# Reading a nanobody interface with an Aerococcus DUF1492 protein

The target is a DUF1492 domain-containing protein from Aerococcus, possibly just one domain of it: MFYIPPIDEEKTAKKADSILSDYDRLRRLSGYQGRLVANYRYTPEKHVKNAGNYSEDLIEIREEAKAKVLEIENAIDLVEPELGKILEKKYIKHFKNTDIYREYYYSESTFYRFLKKAQIQFAEAFKGGELLCFKNETDRITWN

The starting binder is a 112-residue nanobody: EVQLVESGGGLVQAGGSLRLSCVASGITIDDDDLAWYRQPPGNERDWVATIDEDEIDYADSVKGRFTVSRDNAKNTLYLQMNSLEPEDTATYYCWDVDNNIWGQGTLVTVSS

Residues are numbered sequentially along each chain, not by an antibody scheme. The target site includes Glu80 and helical Glu82 and Leu83, a loop from Tyr105 to Ser107, and a helical face bearing Ser109, Thr110, Arg113, Phe114 and Lys117. The nanobody meets it with its CDR loops and framework residues Tyr37, Trp47 and Trp102.

Every structure and change in binding here is a prediction, not a measurement. Each candidate is compared with the parent sequence, the best design so far, and its substitutions are kept only if it does better.

1. What happens when the nanobody takes Ala35 to Ile and Asn100 to Arg? Result: the pair is predicted to be strongly deleterious. In the parent, Ala35 grazes target Phe114 and Asn100 hydrogen-bonds to target Glu80. Arginine might seem a natural partner for glutamate, but the candidate has no reliable binding pose, and either larger side chain could be responsible.

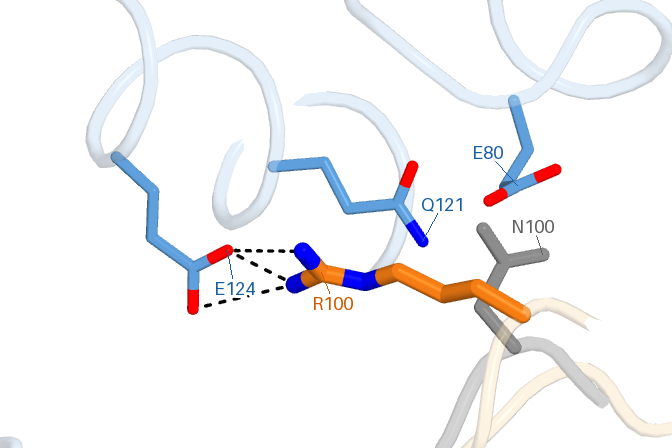
Asn100 to Arg near target Glu80, Gln121 and Glu124, with the old side chain gray, the new one orange and target residues blue. Only one of the repeated predictions is pictured each time, with dashes for its possible hydrogen bonds; only those that persist from model to model count as bonds in the text.

2. How does Asp52 to Ile fare alongside Asn100 to Thr? Result: this is predicted to be beneficial, and becomes the parent sequence. Ile52 trades a salt bridge to target Arg113 for packing against both Arg113 and Phe114, while binder Glu53 picks up a bridge to that arginine. Thr100 rests against target Glu80 without the former hydrogen bond. Position 52 apparently need not supply a charge itself.

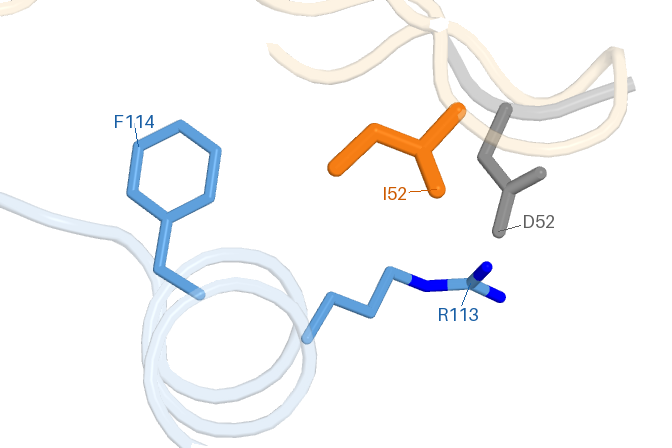
Asp52 to Ile beside target Arg113 and Phe114.

3. What about Asp57 to Asn with Trp95 to Tyr? Result: the combination is predicted to be strongly deleterious, with no dependable pose. Asp57 had hydrogen-bonded to target Ser107 and Thr110, while Trp95 lay across target Glu80, Glu82, Leu83 and Phe114. A smaller ring may cover that patch poorly, though the accompanying loss of charge could also matter.

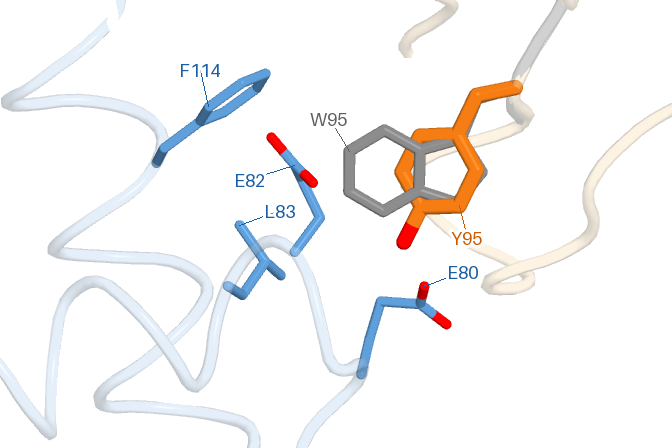
Trp95 to Tyr, laid onto the earlier design's pose, with target Glu80, Glu82, Leu83 and Phe114.

4. What follows from Thr50 to Ile, Val97 to Asp and Thr100 to Arg? Result: a strongly deleterious effect is predicted, and the binding mode becomes uncertain. Isoleucine lacks the hydroxyl that bonded to target Thr110. Val97 had packed against target Lys117, and Thr100 against Glu80, so matching those charges is not enough in this combination.

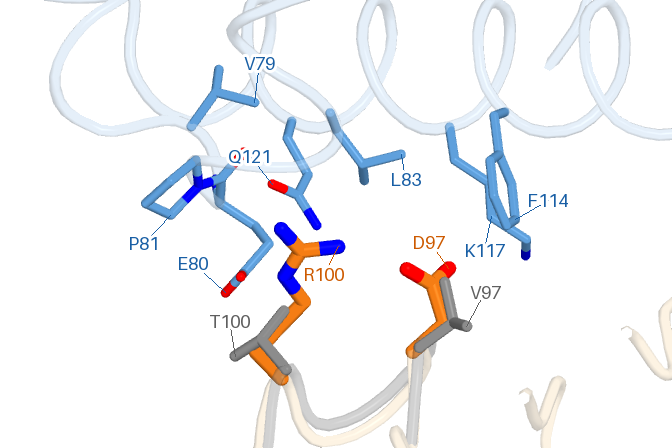
Thr100 to Arg and Val97 to Asp, laid onto the earlier design's pose, near target Glu80, Leu83, Phe114 and Lys117.

5. How do Ala59 to Met, Trp95 to Asp and Asp98 to Tyr work together? Result: they are predicted to be strongly deleterious. No convincing complex emerges. Ala59 had only brushed target Tyr105, but the other substitutions remove a salt bridge to target Lys117 and replace a broad ring with an acid near target Glu80 and Glu82, which plausibly repel it.

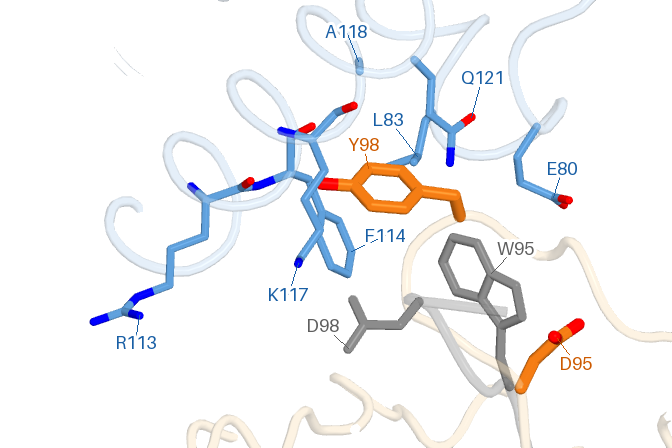
Asp98 to Tyr and Trp95 to Asp, laid onto the earlier design's pose, near target Glu80, Leu83, Phe114 and Lys117.

6. What does Thr50 to Ser do when paired with Trp95 to Asp? Result: this too is predicted to be strongly deleterious, again without a trustworthy pose. Serine keeps a hydroxyl that could reach target Thr110, though it offers less surface to Phe114. Losing tryptophan's packing is the likelier problem, but it is not tested alone.

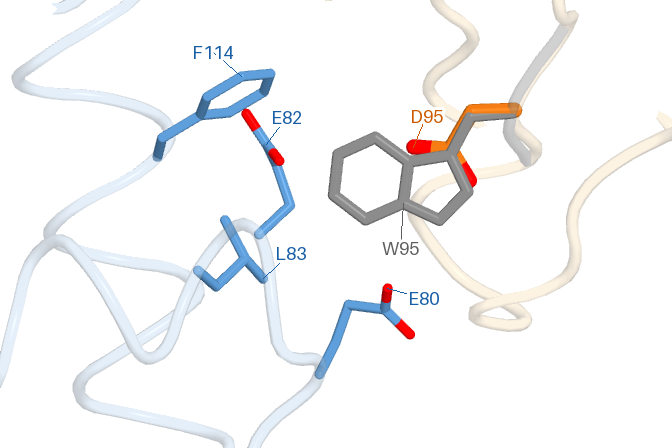
Trp95 to Asp, laid onto the earlier design's pose, with target Glu80, Glu82, Leu83 and Phe114.

7. Where do Ile52 to Phe and Asp57 to Thr lead? Result: the pair is predicted to be beneficial and is carried forward. Phe52 packs on target Arg113 but no longer on Phe114. Thr57 preserves the hydrogen bonds to target Ser107 and Thr110 and adds packing on Ser107. Binder Asp33 and Glu44 gain salt bridges to target Arg113 and Lys85, respectively, while binder Thr50 loses its contacts. With such mixed changes, the source of the gain is unclear.

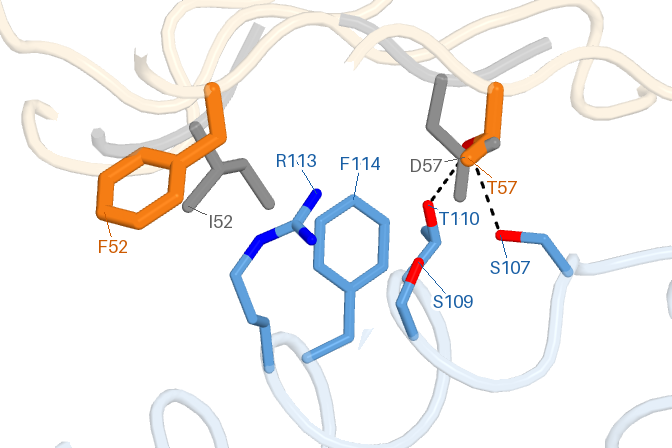
Asp57 to Thr and Ile52 to Phe with target Ser107, Ser109, Thr110, Arg113 and Phe114.

8. What comes of Ala59 to Tyr plus Trp95 to Asn? Result: the candidate is predicted to be strongly deleterious. Tyr59 now packs against target Tyr105, but Asn95 makes no lasting contact with the patch tryptophan covered. Binder Trp47 also slips off target Ser107 and Thr110. Since asparagine is uncharged, lost bulk looks like a better general explanation at position 95 than repulsion.

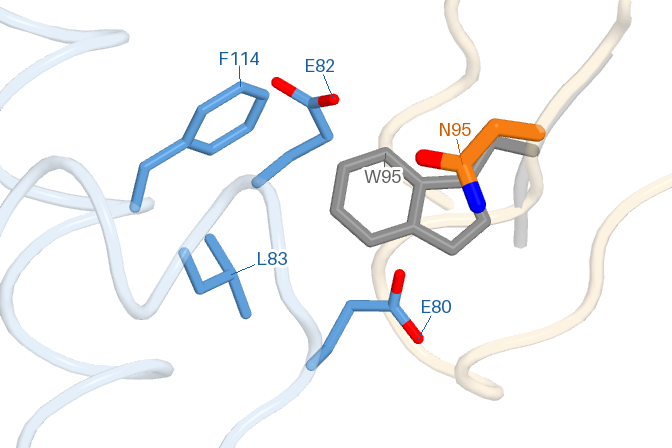
Trp95 to Asn with target Glu80, Glu82, Leu83 and Phe114.

9. How about Phe52 to Tyr, Thr57 to Asp and Ala59 to Tyr? Result: these are predicted to be beneficial, giving a new parent sequence. Tyr52 stays against target Arg113, and its hydroxyl allows a hydrogen bond to Ser109. Asp57 bonds to target Ser107, Ser109 and Thr110, including the Thr110 backbone. Tyr59 packs on target Tyr105, and binder Thr50 regains its bond to Thr110. Each substitution looks useful, although their contributions cannot be separated.

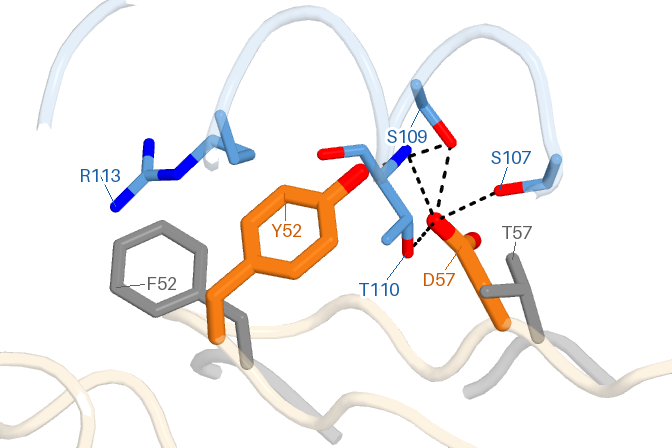
Thr57 to Asp and Phe52 to Tyr with target Ser107, Ser109, Thr110 and Arg113.

10. What is the effect of Tyr52 to Leu with Tyr59 to Ala? Result: it is predicted to be deleterious. Leu52 still packs on target Arg113 but cannot bond to Ser109, and Ala59 hardly reaches target Tyr105. Binder Asp57 also loses its bonds to target Ser109 and the Thr110 backbone, suggesting that one or both tyrosines help seat the loop.

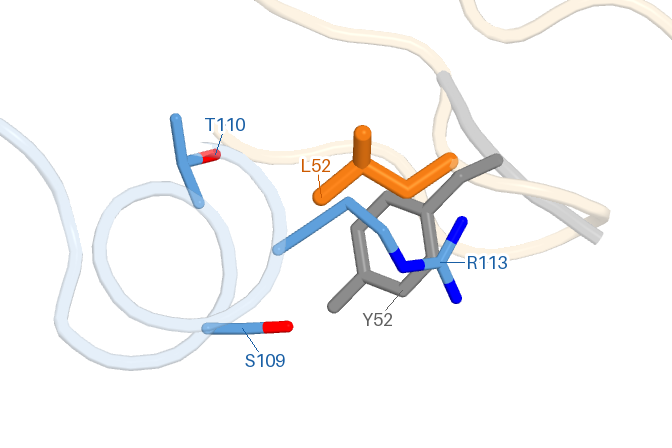
Tyr52 to Leu with target Ser109, Thr110 and Arg113.

11. How does the nanobody respond to Asp57 to Asn and Thr100 to Ile? Result: the change is predicted to be strongly deleterious. Ile100 packs more closely on target Glu80. Asn57 still bonds to target Ser107 and Ser109 but lets go of Thr110, and binder Tyr52 loses Ser109. Both aspartate and threonine bonded to Thr110, so that link may matter more than charge itself.

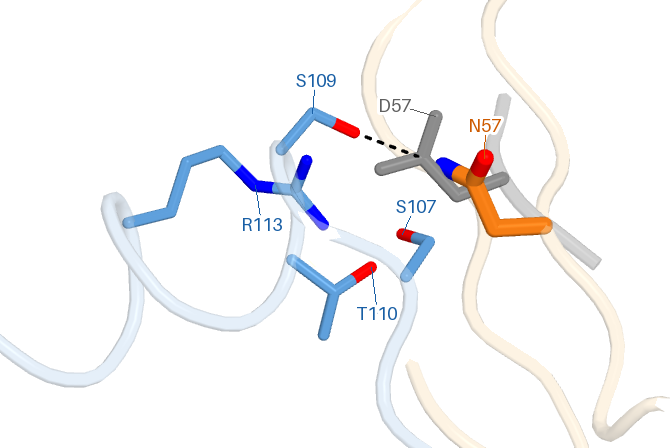
Asp57 to Asn with target Ser107, Ser109, Thr110 and Arg113.

12. What do Thr50 to His and Asp57 to Leu bring? Result: together they are predicted to be strongly deleterious. His50 keeps the packing on target Thr110 and Phe114 but drops the hydrogen bond. Leu57 leans on target Tyr106 and Ser107, with no polar group to engage the nearby hydroxyls. Packing seems a poor replacement for hydrogen bonding here.

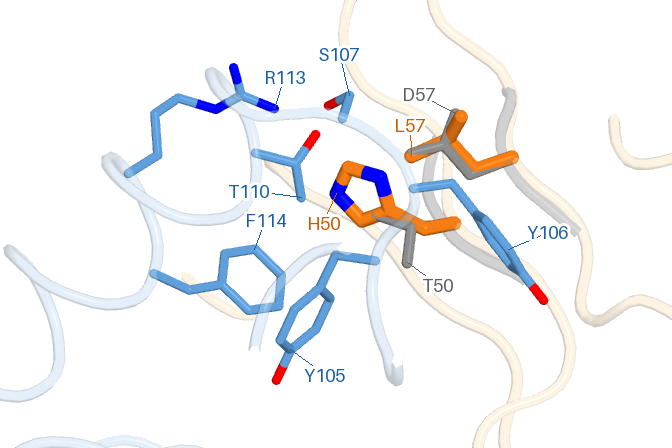
Asp57 to Leu and Thr50 to His, with the old binder laid onto the new pose, near target Tyr106, Ser107, Thr110 and Phe114.

13. What about Glu53 to Lys, Tyr59 to Ala and Thr100 to Asn? Result: the set is predicted to be strongly deleterious. Asn100 restores the hydrogen bond to target Glu80, but Ala59 gives up the packing on target Tyr105. Lys53 makes no stable contact where glutamate had bridged to target Arg113, as might be expected of like charges.

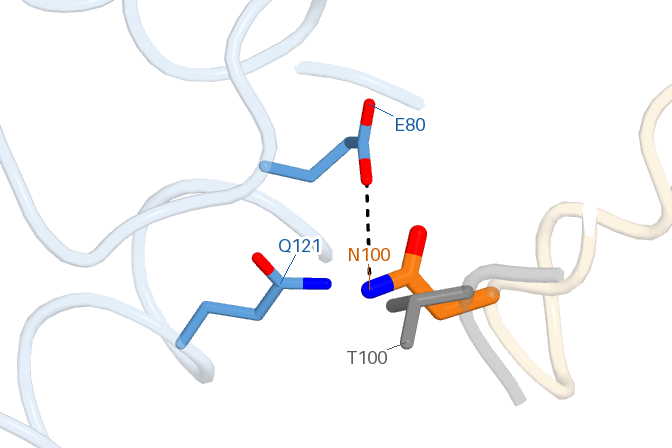
Thr100 to Asn near target Glu80 and Gln121.

14. How do Tyr52 to Met, Glu53 to Lys and Tyr59 to Asp compare with the parent? Result: the prediction is again strongly deleterious. Met52 packs on target Arg113 without bonding to Ser109, Lys53 forfeits the Arg113 salt bridge, and Asp59 only skims target Tyr105. Candidate 10 also lacked both tyrosines and suffered less, which hints at an added cost from the altered charges.

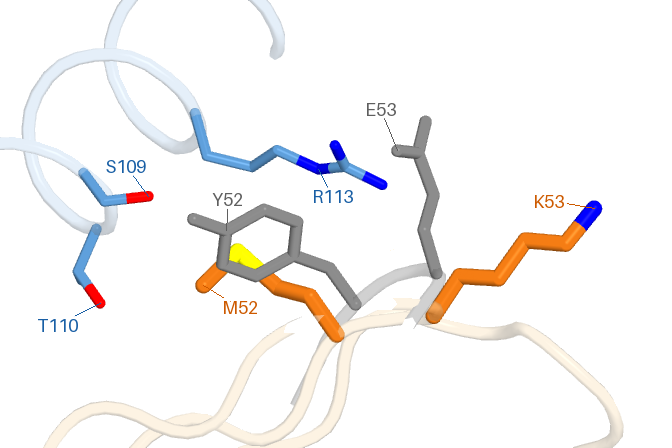
Tyr52 to Met and Glu53 to Lys with target Ser109, Thr110 and Arg113.

15. What happens with Thr50 to Trp and Val97 to Phe? Result: they are predicted to be strongly deleterious, leaving no credible pose. Both parent residues pack on target Phe114, with Thr50 also bonding to Thr110 and Val97 touching Lys117. There may simply be too little room for large rings.

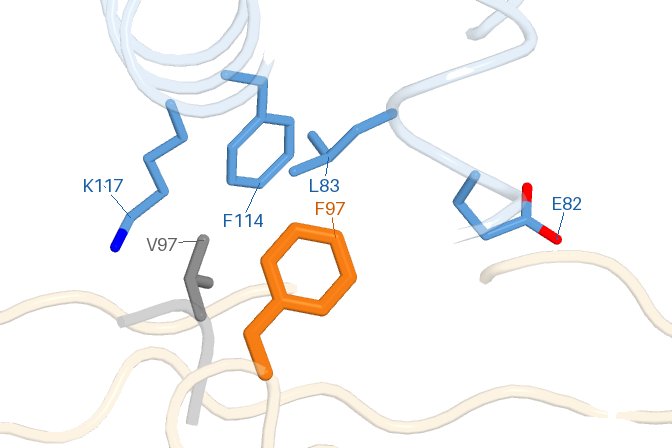
Val97 to Phe with target Glu82, Leu83, Phe114 and Lys117.

16. What is the outcome of Asp57 to Asn with Thr100 to Ser? Result: the pair is predicted to be strongly deleterious. Ser100, like threonine, only grazes target Glu80 and Gln121. Asn57 rests on target Ser107 with none of aspartate's hydrogen bonds, and binder Tyr52 loses its bond to target Ser109. That makes position 57 the likelier cause.

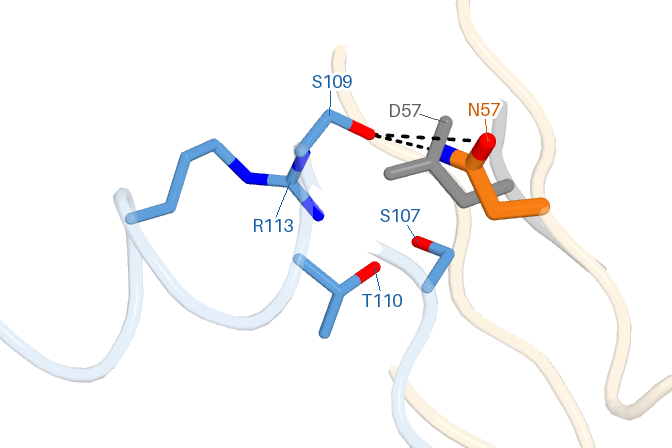
Asp57 to Asn with target Ser107, Ser109, Thr110 and Arg113.

The best design overall is candidate 9: EVQLVESGGGLVQAGGSLRLSCVASGITIDDDDLAWYRQPPGNERDWVATIYEDEIDYYDSVKGRFTVSRDNAKNTLYLQMNSLEPEDTATYYCWDVDNTIWGQGTLVTVSS

It differs from the start by Asp52 to Tyr, Ala59 to Tyr and Asn100 to Thr. It is predicted to bind far better, with a confidently modelled interface.

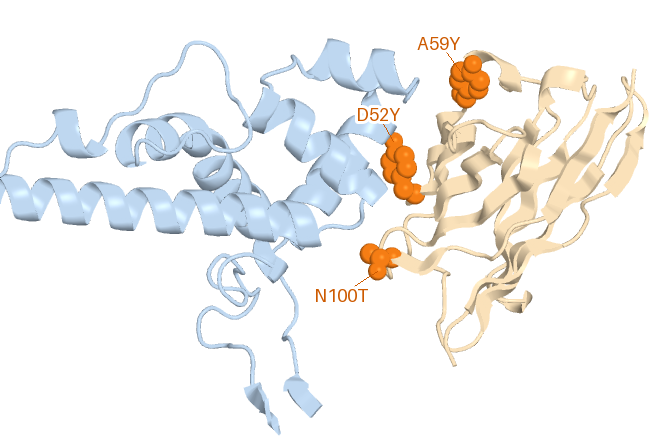
The whole final complex, with the target pale blue, the binder pale orange and side chains that differ from the start as orange spheres.

What does this target want from a binder? The predictions favor a broad tryptophan at binder position 95, covering target Glu80, Glu82, Leu83 and Phe114. At 57 they favor a short side chain that hydrogen-bonds to target Ser107 and Thr110, with aspartate in the best design and threonine also workable. Tyrosine suits 52, between target Ser109 and Arg113, and 59, against target Tyr105. Compact Thr50 and Val97 fit beside target Phe114, while acidic Asp33, Glu53 and Asp98 meet target Arg113 and Lys117. Framework Tyr37, Trp47 and Trp102 complete the surface, though none is varied, and Thr100 contributes little direct contact.

The predictions disfavor shrinking Trp95, asparagine or leucine at 57, lysine at 53, arginine at 100, and bulky replacements at 50 or 97. Because every candidate combines substitutions, these preferences are inferred from patterns across candidates.